# Side-chain replacements in a minibinder against an ascorbate-specific EIIA component

An arginine sits in a loop of the ascorbate-specific PTS system EIIA component from the Terrabacteria group, at a site that also includes a helix bearing leucine and isoleucine side chains. This protein was the target of a 73-residue minibinder.

Target sequence: MSTILQHVNEDLMMVHAKASNRNQAIEFAGDLLVKNHLATEAYISAMIQNVEENGTYIVIAPGIALPHARPEAGVLDMGISIVTLEEPIPFGHEKNDPVDIVIGLCAVDHDKHLHLLSSIISFLSDDIIKQELSEATSKQEVIQLIKRSGM

Starting binder sequence: SLRKLVEKYWHWIQKAFNKLAKDEGVDLTNKPDEVYDFLWEGLPPKNAVVEDESEASVAKAFADELIRLIRAQ

All structures and outcomes were computed rather than measured, with each replacement judged from a model's assessment of the predicted interface. Each candidate was made from, and compared with, the working design, meaning the best sequence up to that point.

## The target's loops

Replacement of D to Q at position 37, in binder helix 2, was predicted to be neutral. The aspartate had formed a salt bridge with the target's loop arginine, R70, which glutamine only grazed. That bridge appeared dispensable, perhaps because binder E41 also paired with R70. D37 was retained.

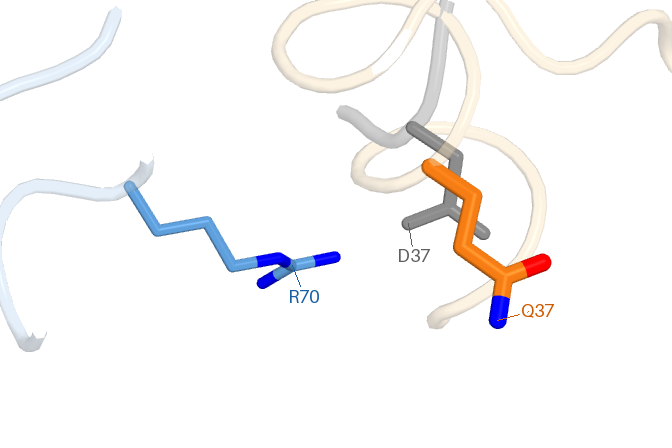
D to Q at position 37 beside target R70, with the old side chain gray, the new one orange and target residues blue. These views use one predicted model apiece and draw its polar contacts as dashes; the discussion ignores those that don't recur across predictions.

In helix 1, E to S at position 7 was also computed to be neutral. Glutamate had hydrogen-bonded to target T56 and rested against T56 and H93. Serine instead touched target Y57 and made a backbone hydrogen bond to H93, apparently an even exchange. E7 stayed.

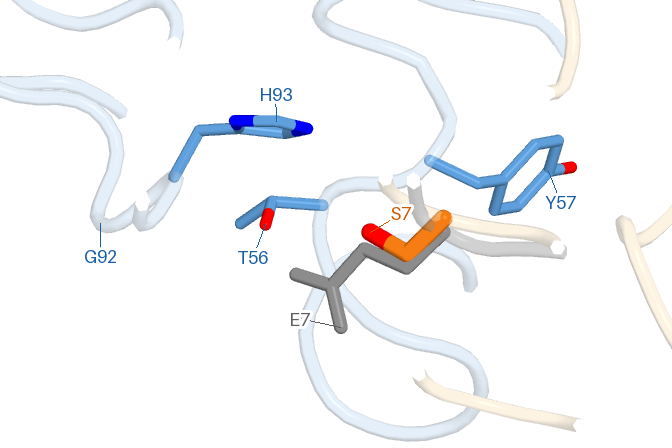
E to S at position 7, with target T56, Y57, G92 and H93.

G to R at position 42, in the loop after helix 2, was predicted to be strongly deleterious. Glycine had made only glancing contact with target Y57, and the arginine candidate could not be placed reliably. The loop may need glycine's small size or backbone freedom, and G42 was kept.

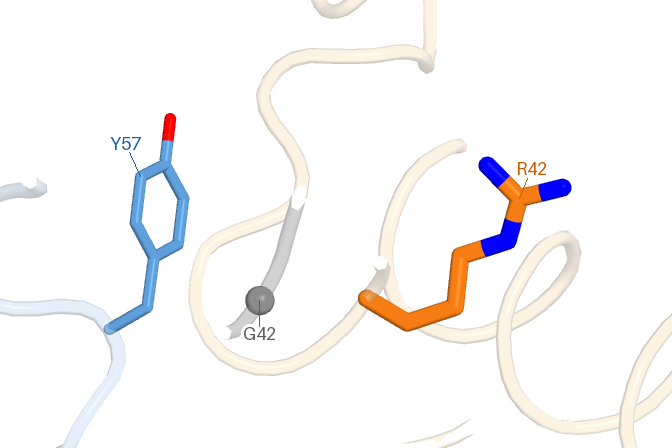
G to R at position 42, with target Y57.

W to Y at position 40, in helix 2, was computed to be favorable. Both rings lay against target R70, P71 and H113, but tyrosine exchanged contacts with A107 and D109 for A69 and H110, and hydrogen-bonded to H110. A smaller ring with a hydroxyl plausibly suited this partly polar pocket. Y40 entered the working design.

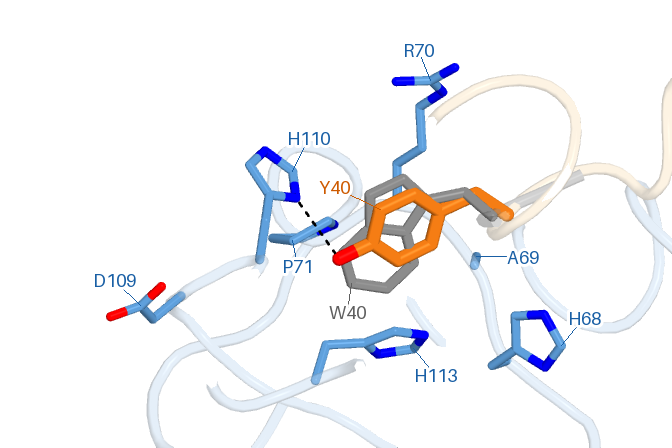
W to Y at position 40, with target H68, A69, R70, P71, D109, H110 and H113.

A strongly deleterious effect was predicted for E to D at position 7, which was discarded. Glutamate had hydrogen-bonded to the side chain and backbone of target T56, whereas aspartate yielded no dependable complex. Since serine had been tolerated earlier, lost reach alone was an unlikely cause; a carboxylate held nearer the helix may have been poorly accommodated.

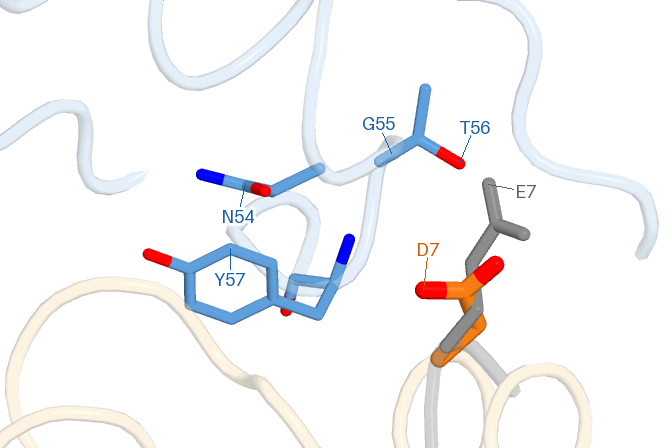
E to D at position 7, with target N54, G55, T56 and Y57.

## The hydrophobic patch and its polar surroundings

Q to V at position 14, in helix 1, was predicted to be strongly beneficial and was carried forward. Glutamine had scarcely reached target L114, L117 and I121, while valine settled against L117 and I121, probably a better match for these nonpolar residues. Binder F17 also gained contact with target L114, and binder K15 a hydrogen bond to target S122.

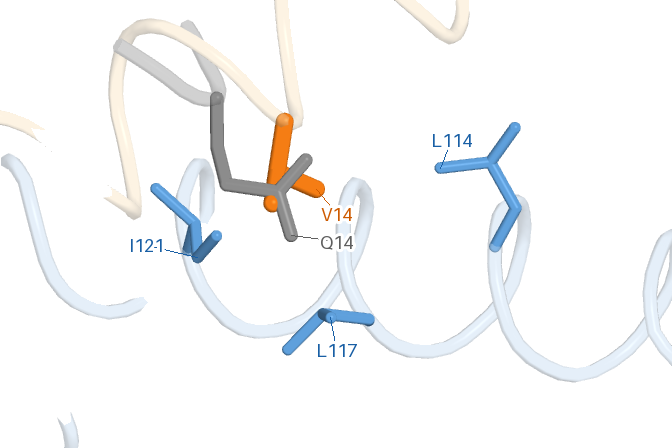
Q to V at position 14, with target L114, L117 and I121.

The candidate with E to F at position 41, in helix 2, was computed to be highly unfavorable. A salt bridge to target R70 gave way to a ring lying against N50, N54 and R70. A bulky nonpolar group was probably ill suited to these polar neighbors, and E41 remained.

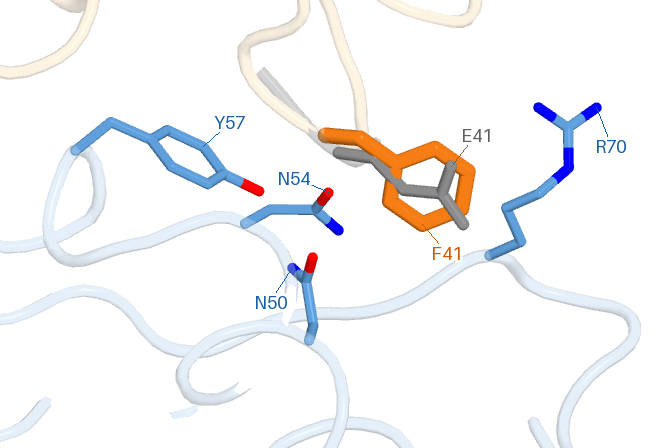
E to F at position 41, with target N50, N54, Y57 and R70.

H to G at position 11, in helix 1, was predicted to be beneficial and was adopted. Histidine had contacted target I60 and I121 and hydrogen-bonded to the I60 backbone; glycine merely brushed I121. The contacts did not explain the gain, although removing a polar ring from between two isoleucines may have helped.

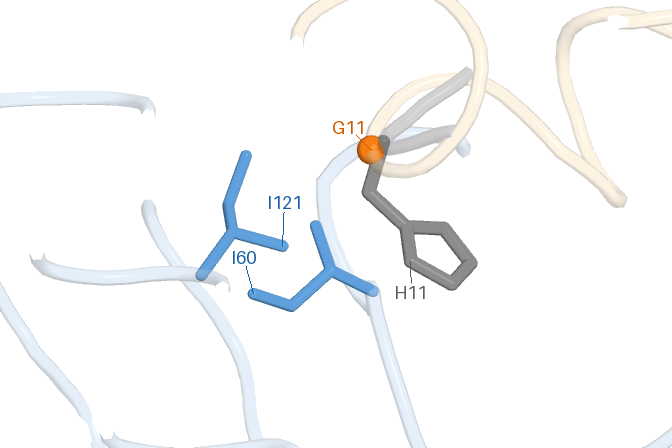
H to G at position 11, with target I60 and I121.

At the adjacent residue, W to I at position 10 was computed to be unfavorable. Tryptophan had spanned target Y57, I60, H68 and L117, of which isoleucine reached only I60. The broad indole seemed to link the target's loops to its helix in a way isoleucine could not, and W10 was preserved.

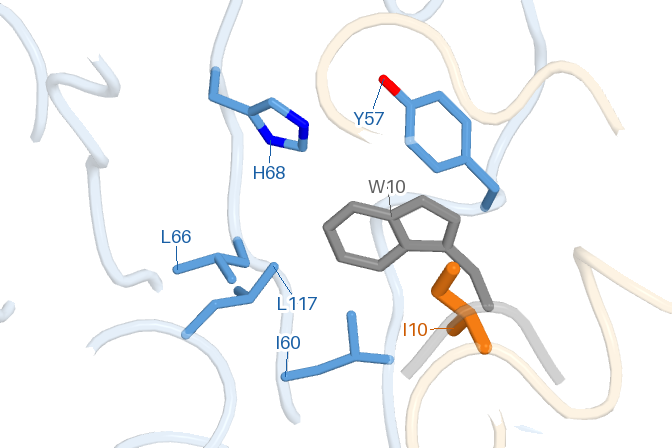
W to I at position 10, with target Y57, I60, L66, H68 and L117.

Together, V to E at position 14 and E to Q at position 41 were predicted to be deleterious, and neither was kept. Binder E14 held target L117 but lost I121, while binder Q41 touched target R70 without a salt bridge. Either the new charge on a nonpolar surface or the lost ion pair could have contributed.

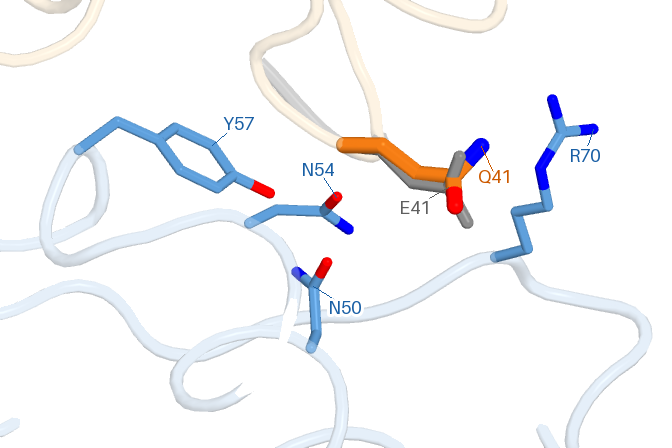
E to Q at position 41, with target N50, N54, Y57 and R70.

A neutral outcome was computed for R to F at position 3, near the start of helix 1. Arginine had only skimmed target E53 and N54, and phenylalanine made no lasting contact, suggesting a peripheral position. The working design was unchanged.

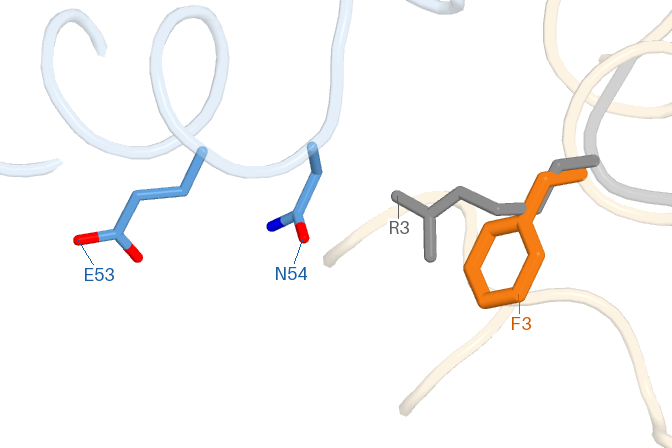
R to F at position 3, with target E53 and N54.

G to I at position 11 was likewise predicted to be neutral, so glycine remained. Isoleucine engaged target I60, L117 and I121, but binder W10 lost target L117, and binder V14 lost both L117 and I121. There was evidently room for a nonpolar side chain, though it seemed to take over its neighbors' packing.

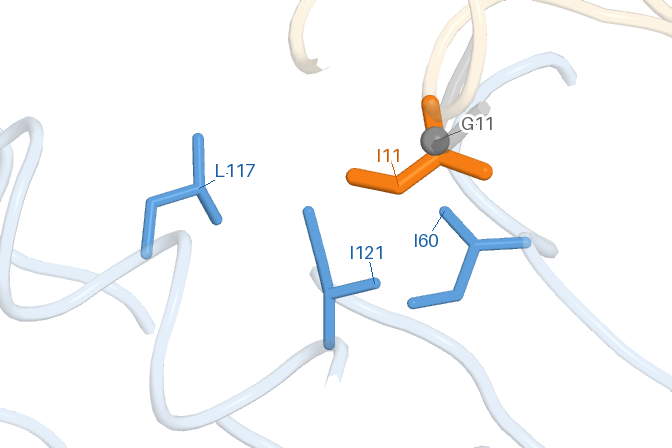
G to I at position 11, with target I60, L117 and I121.

## Around target R70 and L114

The combination of E to D at position 41 and F to M at position 62 was computed to be neutral and was not adopted. Aspartate preserved the salt bridge to target R70, consistent with its conserved charge. Position 62, in binder helix 3, had no persistent target contact with either side chain.

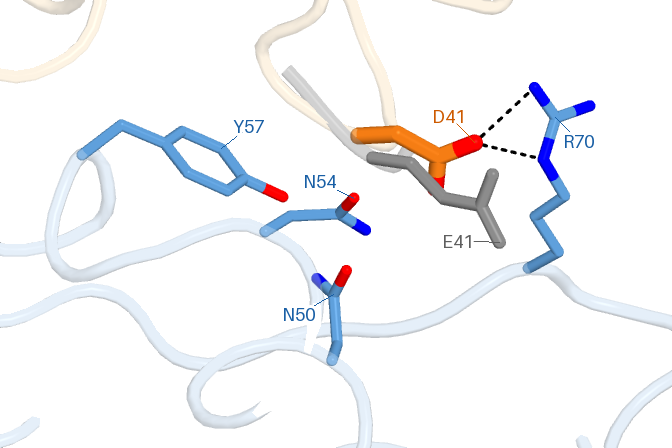
E to D at position 41, with target N50, N54, Y57 and R70.

L to M at position 39, in helix 2, was predicted to be deleterious and was set aside. Leucine had lightly touched target H68 and L114, whereas methionine packed against L114. The added contact did not account for the result; leucine's branched shape may have supported the binder's local structure better.

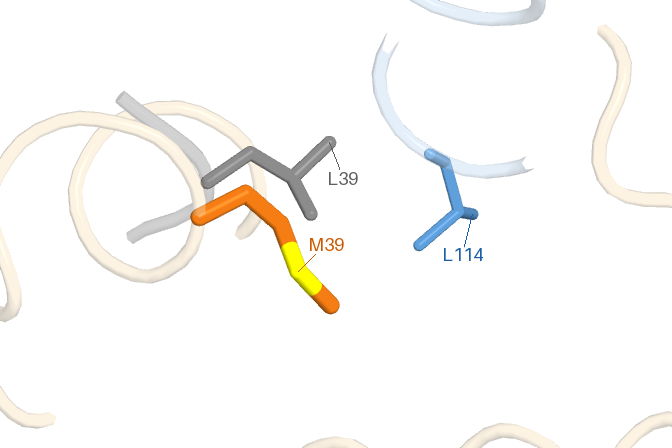
L to M at position 39, with target L114.

L to K at position 39 was computed to be highly unfavorable. No reliable bound arrangement emerged, so new contacts could not be assigned. Lysine, like methionine, lacks leucine's branching, and it may also have brought a charge near target L114. L39 stayed.

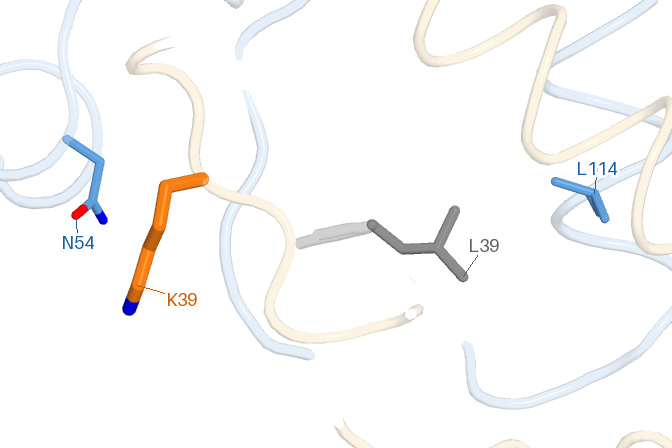
L to K at position 39, overlaid on the earlier design's pose, with target N54 and L114.

N to F at position 18, in helix 1, with K to L at position 31, in the following loop, was predicted to be beneficial. Asparagine had touched target L114 and hydrogen-bonded to S118; phenylalanine covered L114, L117 and S118. Binder K31 had formed a salt bridge with target D109, whereas leucine just reached L114. Broader nonpolar coverage was a plausible cause, but neither replacement was tested alone. Both joined the working design.

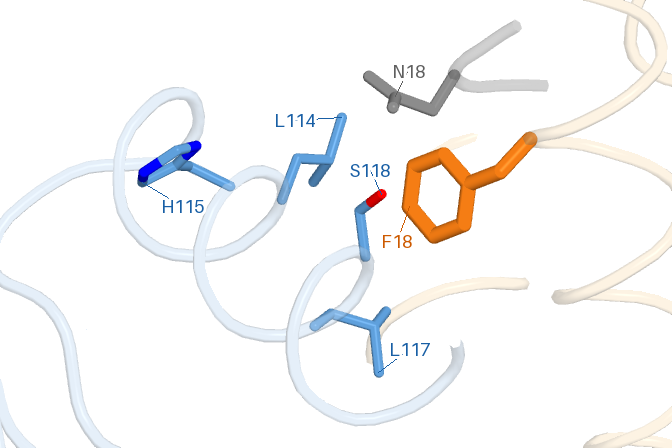
N to F at position 18, with target L114, H115, L117 and S118.

Pairing R to E at position 3 with E to K at position 41 was computed to be neutral, and neither was retained. Position 3 lost a hydrogen bond to the backbone of target E53. Binder K41 made a backbone hydrogen bond to target Y57, and the R70 salt bridge disappeared. That bridge therefore seemed inessential in this background.

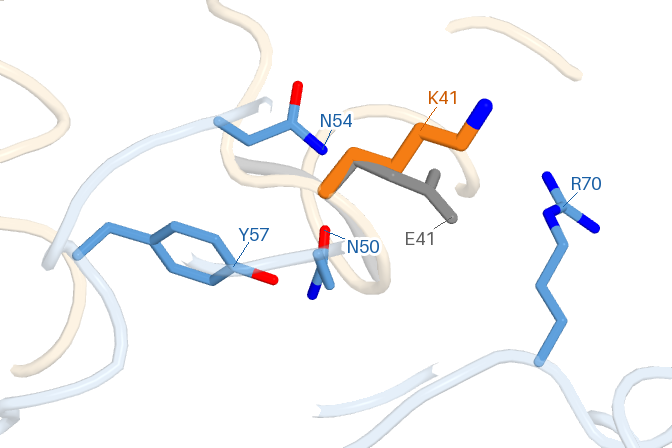
E to K at position 41, with target N50, N54, Y57 and R70.

On its own, E to D at position 41 was predicted to be neutral. The shorter side chain gave up packing against target N54 and R70 but kept the salt bridge, suggesting that its length mattered little. E41 was retained.

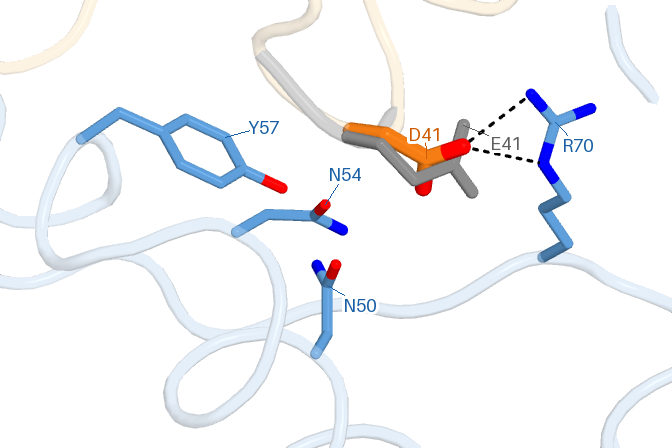
E to D at position 41, beside target N50, N54, Y57 and R70.

## The whole interface

The best design carried G11, V14, F18, L31 and Y40. Together these replacements were computed to be highly favorable relative to the start, and the interface was predicted with confidence.

Final binder sequence: SLRKLVEKYWGWIVKAFFKLAKDEGVDLTNLPDEVYDFLYEGLPPKNAVVEDESEASVAKAFADELIRLIRAQ

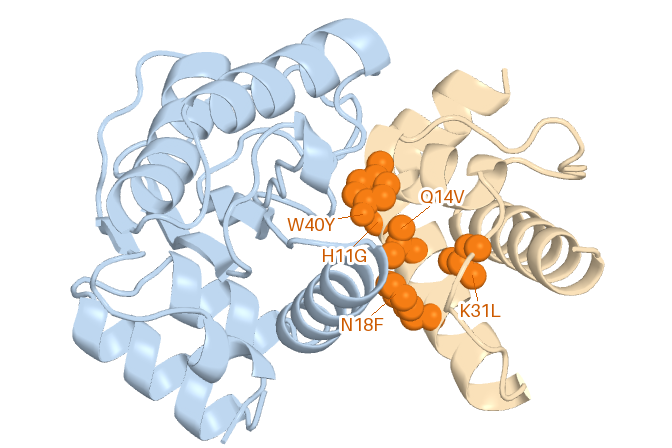
The final complex, with the target pale blue, the binder pale orange and side chains that differ from the start as orange spheres.

The predictions favored a binder that covered the target's nonpolar surface at I60, L114, L117 and I121, using a broad aromatic at position 10 and a compact hydrophobic residue at 14. Phenylalanine at 18 was favored in company with leucine at 31, and position 11 was better as glycine than histidine, with isoleucine comparable to glycine. In binder helix 2, they favored leucine at 39 and tyrosine at 40, set among target R70, P71, H110 and H113, with glycine following at 42.

The binder's salt bridges to target R70 appeared individually dispensable, although every residue tolerated at position 41 was polar. The choices to avoid, according to the predictions, were above all aspartate at binder position 7, lysine at 39, phenylalanine at 41 and arginine at 42, followed by isoleucine at 10, methionine at 39, and glutamate at 14 combined with glutamine at 41.